The starting design was an antibody Fv modelled against protein lev-9-like isoform X1 from Dysidea avara, whose sequence here may represent just one domain.

Target: MPSKPPPCKPITCRPFEPIANGRIEVTGLMYASVAHFTCDPGYYITGSAVRSCDTDGEWNGIEGVCKQLCDERQNIPNAVVTIKP

Starting Fv: VH: DVQLQESGPSLVKPSQTLSLTCSVTGDSLSSSFPSWIRKFPGNRLEYMGFVLYEDIKLYNPSLKSRISITRDTSKNQYYLDLNSVTTEDTATYYCANIALDYWGQGTLVTVSA VL: DIVLTQSPATLSVTPGNSVSLSCRASQSLDKALHWYQQKSHESPRLLIKYASELESGIPSRFSGSGSGTDFTLSINSVETEDFGMYFCQQSLSDLRTFGGGTKLEIK

Backbone model:
Amino acid sequence: MPSKPPPCKPITCRPFEPIANGRIEVTGLMYASVAHFTCDPGYYITGSAVRSCDTDGEWNGIEGVCKQLCDERQNIPNAVVTIKP
Amino acid sequence: DVQLQESGPSLVKPSQTLSLTCSVTGDSLSSSFPSWIRKFPGNRLEYMGFVLYEDIKLYNPSLKSRISITRDTSKNQYYLDLNSVTTEDTATYYCANIALDYWGQGTLVTVSA
Amino acid sequence: DIVLTQSPATLSVTPGNSVSLSCRASQSLDKALHWYQQKSHESPRLLIKYASELESGIPSRFSGSGSGTDFTLSINSVETEDFGMYFCQQSLSDLRTFGGGTKLEIK
């Protein structure tokens, strides 16, 4: 059996496109890096508020947009919020 | 928008702990996660670290066990502690958001006997 | 650590002329490279994010290009307000690193 593993390339993820009516804070673009999505006042995030760079080079969680809270007098659906994948 | 401001002593003696505060205003604490950067004489910038939630953090290995970054969510404040300082820690210290698009004005800390 | 090497260390230019500043990375960043300006007694100011995206409020005479390991900041028709330090910074790694800077000064 080999005494040490073969060399690996770092897993990287693509940067996010800007999110309308919100901000994205990203700690990095490598495995285990974290992205935090914050919407402007009056908006809520429809996907995951926190996503991390996973072993497949893709961000985990659900992609979302910042949607206006009082769109036609409807309540915000709670099922679209994912905290700590 | 988020505003960041550093505060703390401007003069620290060798072997003491440098303690700085970053005050965050204009946004909720849950959406603002400061990081710390310092600029040495001679214009070299060094990223010191960040804390994003209790278990997601990074400290620059060059600072190892000397650095601690903590937060108090009730006060919208983040704290930098740098232990056992030497004159080589003399620098202007900045807090900024993790994306580094908002910076505080910086505070010069001189380490001198 | 990801090392960023900026060249030249100092660049002297007459206002009105155009310049290019170089940043070379020790490993591929794809496009995770950003440019900052810092004038005396001021905080760093973001100019370009992700190699080529002009930050809101930054004059269009600034532009960025490159990907991978070689990046360029260009200033078309330098104005007197543009003199100061310029830094590149990478965000591929959670441990951010900065280049050593290029000083842009009046010739």

Every structure and outcome below came from a prediction model, and real binding may differ. Numbering runs sequentially along each chain. Antibody residues are marked VH or VL, and unmarked residues belong to the target.

VH lay across the target's strands. Its CDR-H3 met Arg23, Glu25 and Thr27, with VH Asp101 forming a salt bridge to Arg23, while CDR-H1 and CDR-H2 reached Val34, His36 and Thr38. VL covered the neighbouring loops: VL Leu92, VL Asp94 and VL Arg96 held the stretch from Val26 to Met30, and VL Tyr50 rested against Pro15. This design was the first incumbent, the best so far against which a candidate was judged.

## Candidate 1: VH position 56

VH Ile56→Arg was predicted to strengthen binding greatly. In CDR-H2, isoleucine had only packed against Val34. Arginine kept that contact and added hydrogen bonds to Thr27 and the Ala32 backbone, probably because its long stem could cover the valine while its polar tip reached further. The mutation was carried forward.

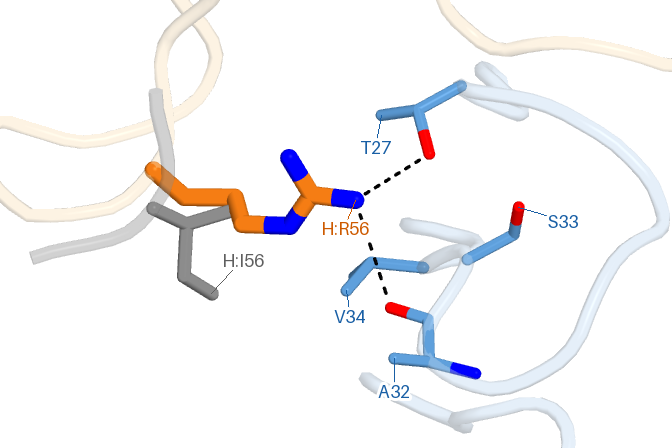
VH Ile56→Arg near Thr27, Ala32, Ser33 and Val34, with the old side chain gray, the new one orange and target residues blue. Only one of the repeated predictions is pictured each time, with dashes for its possible hydrogen bonds; the text counts only contacts that most of the models share.

## Candidate 2: both CDR3 loops

With VH Asp101→Ser, VH Tyr102→Phe, VL Ser91→Asp and VL Asp94→Asn together, the modelled interface deteriorated sharply. The Fv could no longer be placed reliably, so its new contacts were unknown. The set removed the acid that paired with Arg23 and neutralised the one that bonded to Thr27, Gly28 and Ser33. Either could have mattered, but no mutation was isolated.

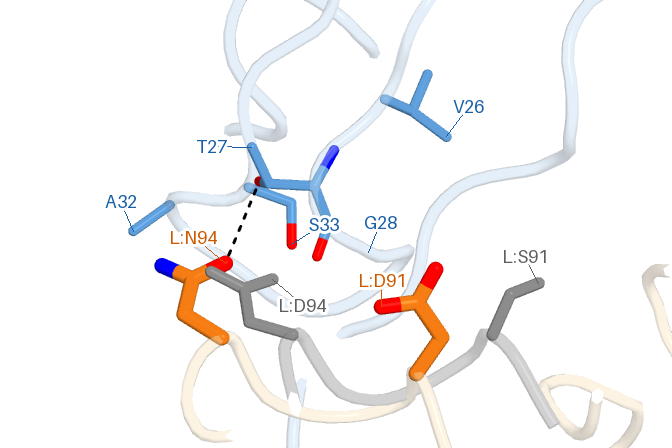
VL Asp94→Asn and VL Ser91→Asp with Val26, Thr27, Gly28, Ala32 and Ser33.

## Candidate 3: VH position 33

VH Phe33→His underperformed in silico. This CDR-H1 phenylalanine had packed against Glu25 and His36. Histidine stayed on His36 and hydrogen bonded to Glu25, but VH Ala99 lost its backbone bond to that glutamate and VH Asn97 stopped packing on it. The new bond may have come at its neighbours' expense.

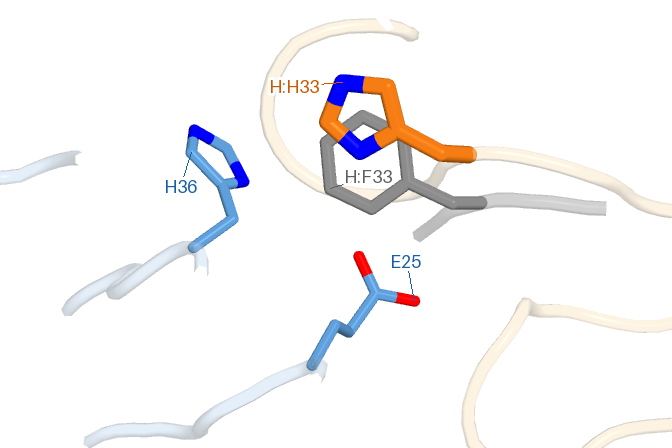
VH Phe33→His beside Glu25 and His36.

## Candidate 4: VH position 97

VH Asn97→Met was expected to hurt. In the incumbent, this CDR-H3 asparagine both touched Glu25 and hydrogen bonded to it. Methionine kept only the packing, and a nonpolar side chain was plausibly a poorer neighbour for a carboxylate.

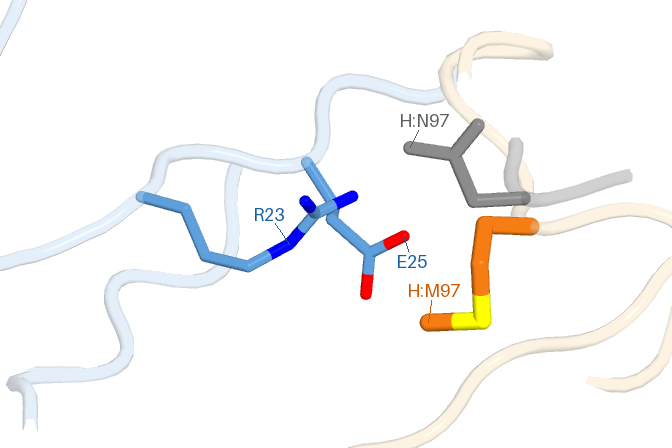
VH Asn97→Met near Arg23 and Glu25.

## Candidate 5: VH position 52

Even the conservative VH Leu52→Ile was predicted to weaken binding. Leucine in CDR-H2 had spanned Thr27 and Val34, whereas isoleucine reached only Val34. VH Tyr53 also lost its hydrogen bond to His36, and VH Asp101 came close to the like-charged Glu25. Branching nearer the backbone may have shifted how the loops sat.

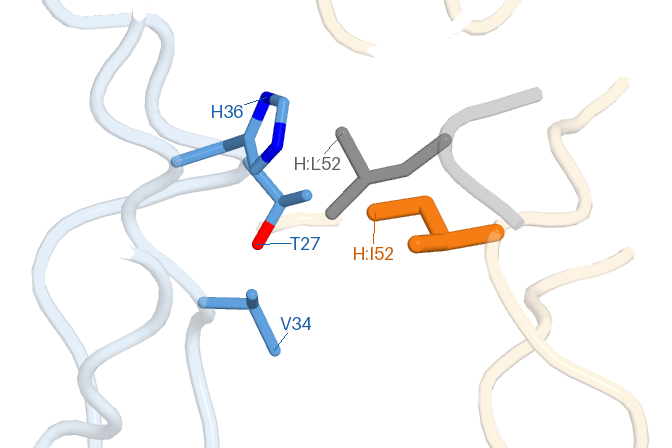
VH Leu52→Ile among Thr27, Val34 and His36.

## Candidate 6: VH position 99

The modelled interface improved with VH Ala99→Asn. Alanine in CDR-H3 had offered just a backbone hydrogen bond to Glu25. Asparagine packed against Glu25 and bonded to the backbone of Ile24 and Val26 on either side. An amide can both donate and accept hydrogen bonds, which likely suited this exposed stretch of strand. The new incumbent carried VH Arg56 and VH Asn99.

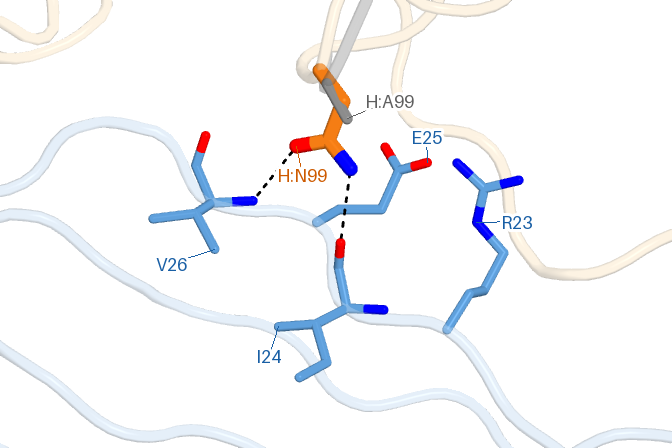
VH Ala99→Asn alongside Arg23, Ile24, Glu25 and Val26.

## Candidate 7: VL position 91

VL Ser91→Ala was predicted to be harmless, though no help. Both residues only grazed Gly28 and Leu29 from CDR-L3, suggesting that the serine hydroxyl contributed little. The incumbent stayed.

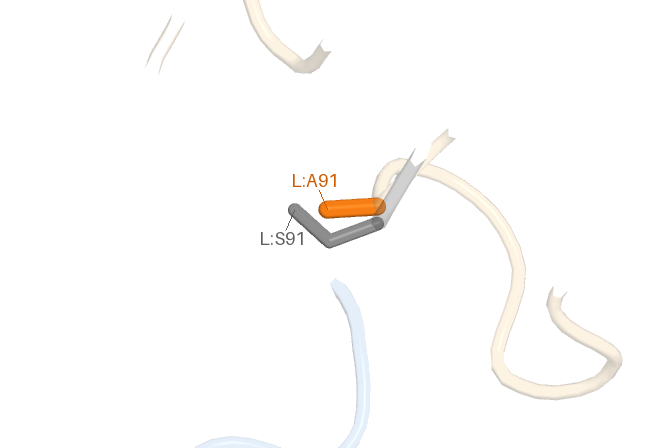
VL Ser91→Ala, with no target residue close enough to be drawn.

## Candidate 8: VH position 33

VH Phe33→Ile was predicted to be harmful. The ring had rested on His36, but isoleucine packed against Glu25 instead, and VH Arg56 came away from Val34. A branched aliphatic group apparently could not replace a flat ring here.

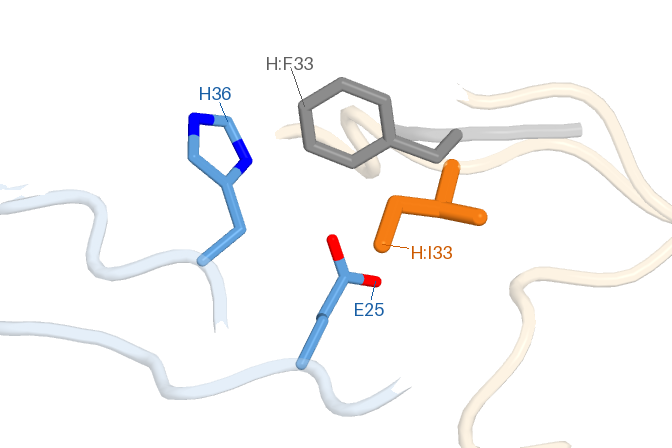
VH Phe33→Ile with Glu25 and His36.

## Candidate 9: both CDR3 loops

The combination of VH Asn97→Pro, VH Asp101→Tyr, VH Tyr102→Lys and VL Arg96→His underperformed in silico. Proline gave up the hydrogen bond to Glu25, tyrosine could not maintain the Arg23 salt bridge, and lysine lost the old tyrosine's packing on Arg23. The shorter VL His96 still bonded to the Thr27 backbone but no longer to Val26. These losses probably added up, though their shares could not be separated.

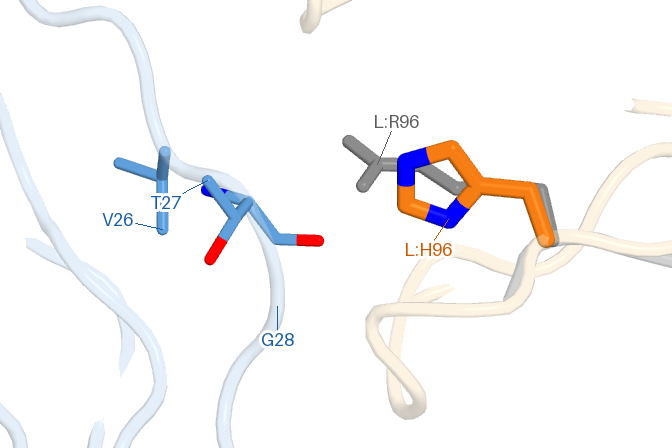
VL Arg96→His next to Val26, Thr27 and Gly28.

## Candidate 10: VH position 31

VH Ser31→Asp left predicted binding about the same. Serine in CDR-H1 had only brushed Glu25, and aspartate skimmed His36 and Thr38 as well without engaging them firmly. The position seemed too peripheral for the charge to matter, and the mutation was not kept.

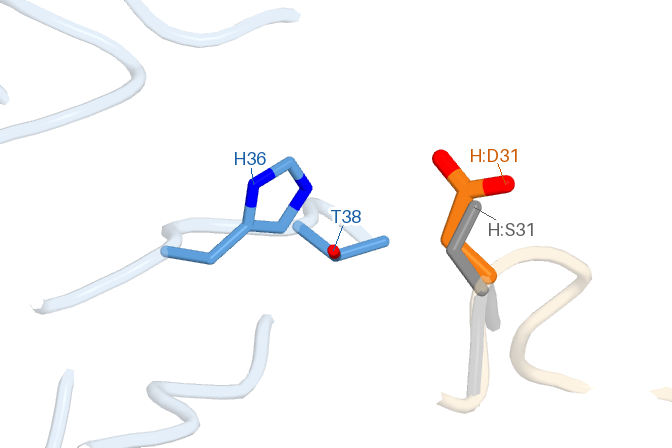
VH Ser31→Asp near His36 and Thr38.

## Candidate 11: VL position 50

VL Tyr50→Ile was predicted to weaken binding severely. The CDR-L2 tyrosine had lain against Pro15, and with isoleucine no dependable binding arrangement emerged. Aromatic faces stack well on proline rings, so this modest-looking contact may have been an anchor.

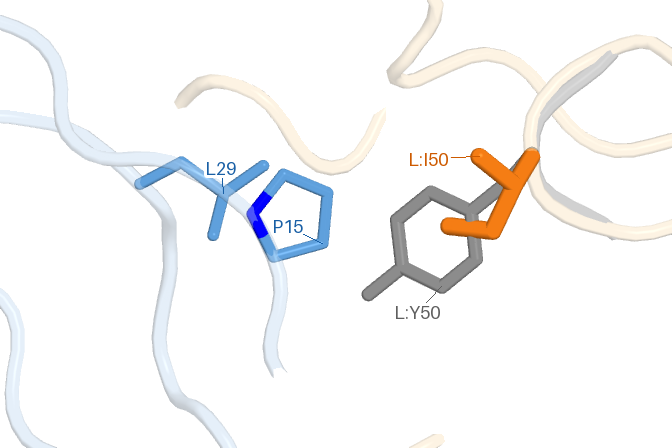
VL Tyr50→Ile with Pro15 and Leu29, the variant overlaid on the earlier design's pose.

## Candidate 12: VH position 33

The modelled interface deteriorated with VH Phe33→Asn. Where phenylalanine had packed on His36, asparagine hardly reached either His36 or Glu25. The salt bridge from VH Asp101 to Arg23 vanished too, hinting that the effect spread beyond CDR-H1.

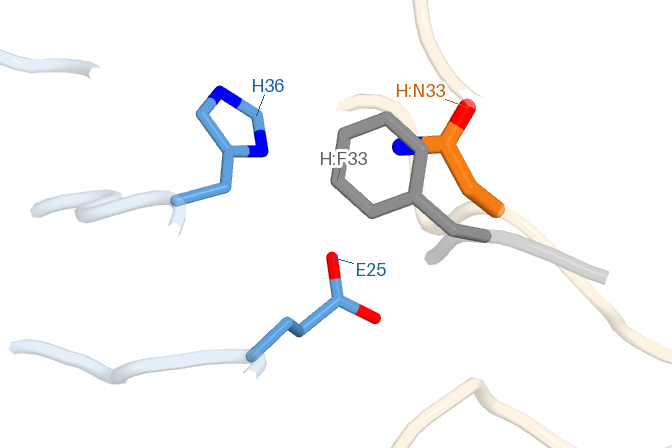
VH Phe33→Asn near Glu25 and His36.

## Candidate 13: VH position 98

VH Ile98→Asn was expected to hurt binding. Both residues packed on Thr27 from CDR-H3, but the amide gained no hydrogen bond, and VL Arg96 lost its bond to the Val26 backbone. A hydrophobic side chain probably fitted this spot better than an unpartnered polar one.

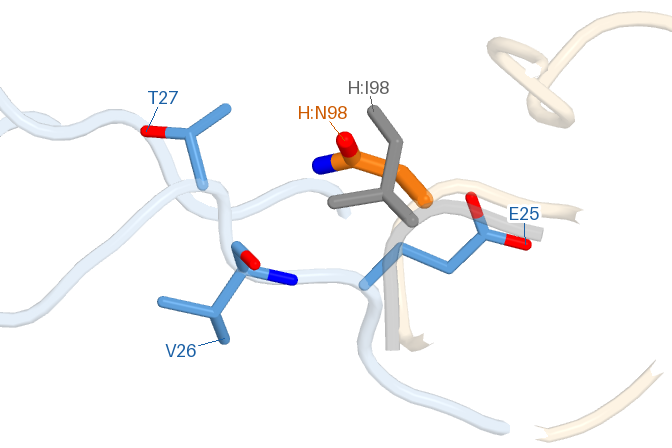
VH Ile98→Asn beside Glu25, Val26 and Thr27.

## Candidate 14: VH position 97

VH Asn97→His fell behind the incumbent in silico. Locally it looked richer: asparagine had bonded to Glu25, while histidine packed against and bonded to both Glu25 and Arg23. However, the VH Asp101 salt bridge and the hydrogen bond from VH Tyr53 to His36 disappeared. Together with the methionine result, this suggested that the position preferred a compact polar residue.

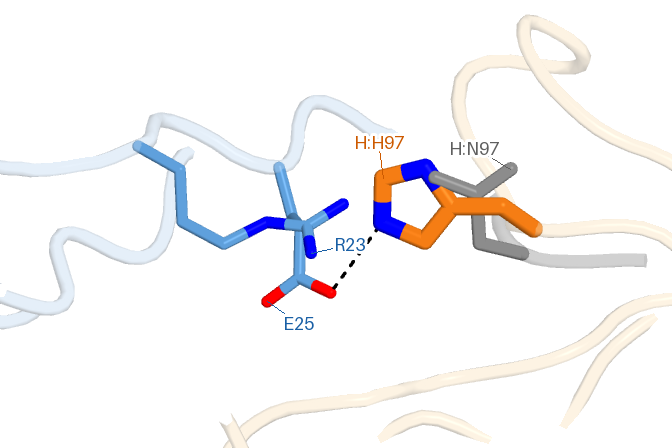
VH Asn97→His with Arg23 and Glu25.

## Candidate 15: VH position 33

Predicted binding weakened with VH Phe33→Thr. Threonine made a backbone hydrogen bond to Glu25 but gave up the packing on His36, and VH Tyr53 lost its hold on His36 as well. As with isoleucine and asparagine, removing the ring seemed to leave that histidine poorly covered.

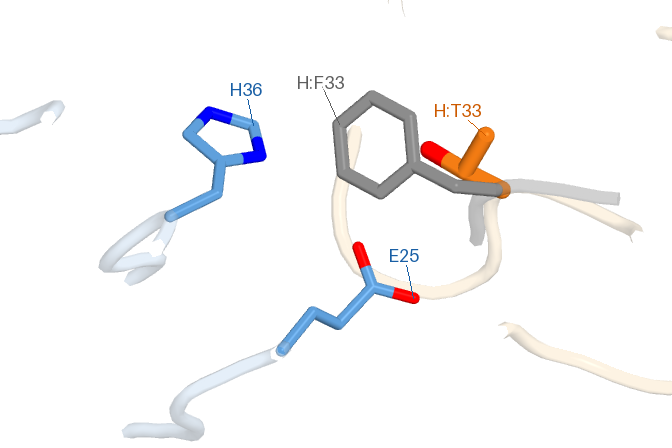
VH Phe33→Thr near Glu25 and His36.

## Candidate 16: both CDR3 loops

VH Ile98→Ser, VL Ser91→Gly, VL Leu92→Tyr and VL Arg96→Ala were together predicted to be very harmful. Serine traded packing on Thr27 for a hydrogen bond to Glu25, and glycine remained marginal. Tyrosine preserved leucine's contacts with Thr12, Leu29 and Met30 and added a hydrogen bond to Thr12. Alanine lost everything arginine had done, including its bonds to the Val26 and Thr27 backbone. That loss was a plausible cause, but it was not tested alone.

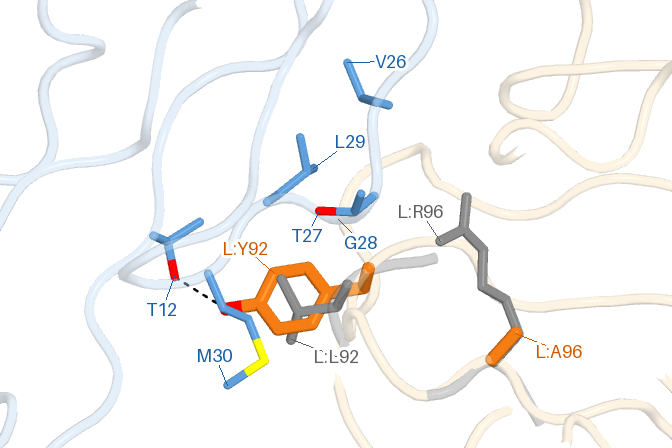
VL Leu92→Tyr and VL Arg96→Ala with Thr12 and the stretch from Val26 to Met30.

## Candidate 17: VH position 53

VH Tyr53→Gln was predicted to be harmful. The CDR-H2 tyrosine had hydrogen bonded to His36 and packed against it and Val50, while glutamine found no lasting contact. Polarity alone apparently could not replace the ring's reach and surface.

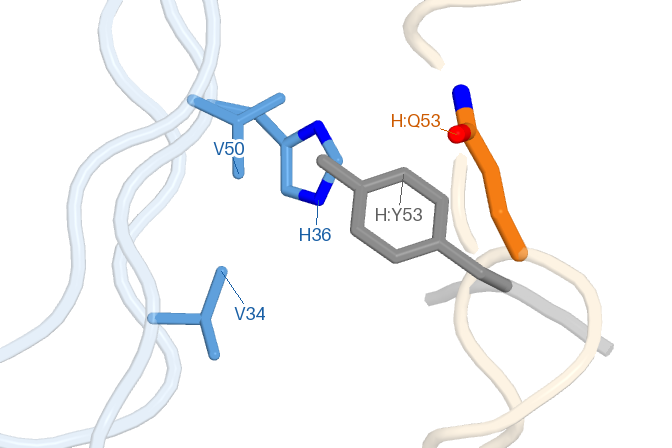
VH Tyr53→Gln with Val34, His36 and Val50.

## Candidate 18: CDR-H1 and CDR-L3

VH Ser31→Lys, VH Phe33→His, VH Pro34→Val and VL Ser91→Ala jointly outperformed the incumbent in silico. Their own contacts hardly changed: VH His33 still packed on His36, VH Lys31 and VL Ala91 stayed peripheral, and VH Val34, like the proline, had no stable target contact.

The differences lay elsewhere. VH Glu54 replaced VH Tyr53 as the hydrogen-bond partner of His36, VH Leu52 packed on Thr27, and VH Ile98 extended its packing to Glu25. Replacing proline may have let CDR-H1 resettle, but no single mutation could be credited. On their own in earlier backgrounds, VH His33 had been predicted to hurt and VL Ala91 to be neutral. All four were kept.

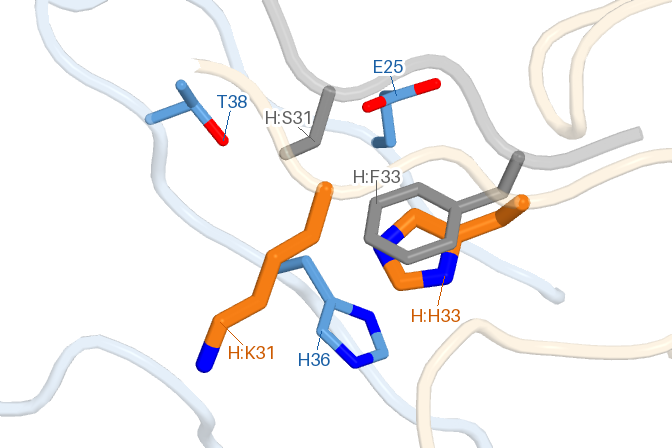
VH Phe33→His and VH Ser31→Lys with Glu25, His36 and Thr38.

## The overall best

Candidate 18 was the best design, combining those four mutations with VH Ile56→Arg and VH Ala99→Asn. Its interface was modelled with confidence, and it was predicted to bind far better than the start.

Final Fv: VH: DVQLQESGPSLVKPSQTLSLTCSVTGDSLSKSHVSWIRKFPGNRLEYMGFVLYEDRKLYNPSLKSRISITRDTSKNQYYLDLNSVTTEDTATYYCANINLDYWGQGTLVTVSA VL: DIVLTQSPATLSVTPGNSVSLSCRASQSLDKALHWYQQKSHESPRLLIKYASELESGIPSRFSGSGSGTDFTLSINSVETEDFGMYFCQQALSDLRTFGGGTKLEIK

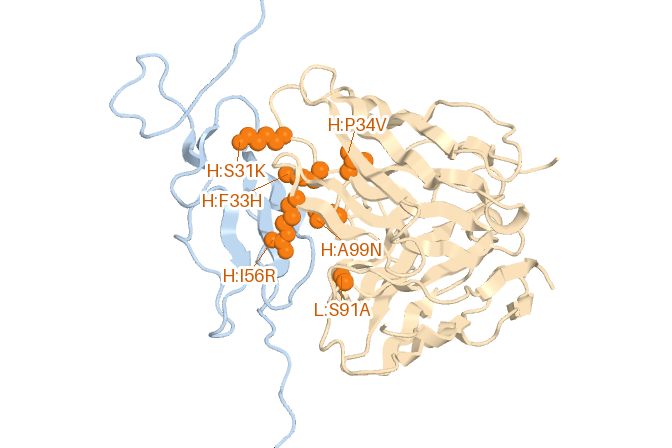
The whole final complex, with the target pale blue, the Fv pale orange and side chains that differ from the start as orange spheres.

## What this target wants

The predictions favored polar side chains that reached the target's exposed backbone: asparagine at VH 99 for Ile24 and Val26, and arginine at VH 56 for Ala32, with its stem over Val34. They also favored keeping VL Arg96 on Val26 and Thr27, VL Asp94 on Thr27, Gly28 and Ser33, and VH Asp101 opposite Arg23, although these were only changed in groups.

For packing, the models preferred tyrosine at VL 50 against Pro15, and leucine at VH 52 and isoleucine at VH 98 around Thr27, while VL Leu92 covered Thr12, Leu29 and Met30. His36 was best served by a ring at VH 33 (phenylalanine, or histidine in the final combination) and a CDR-H2 hydrogen-bond partner.

The predictions argued against removing the rings at VH 33, VH 53 or VL 50, enlarging VH Asn97, and gaining a local hydrogen bond at the cost of established contacts nearby.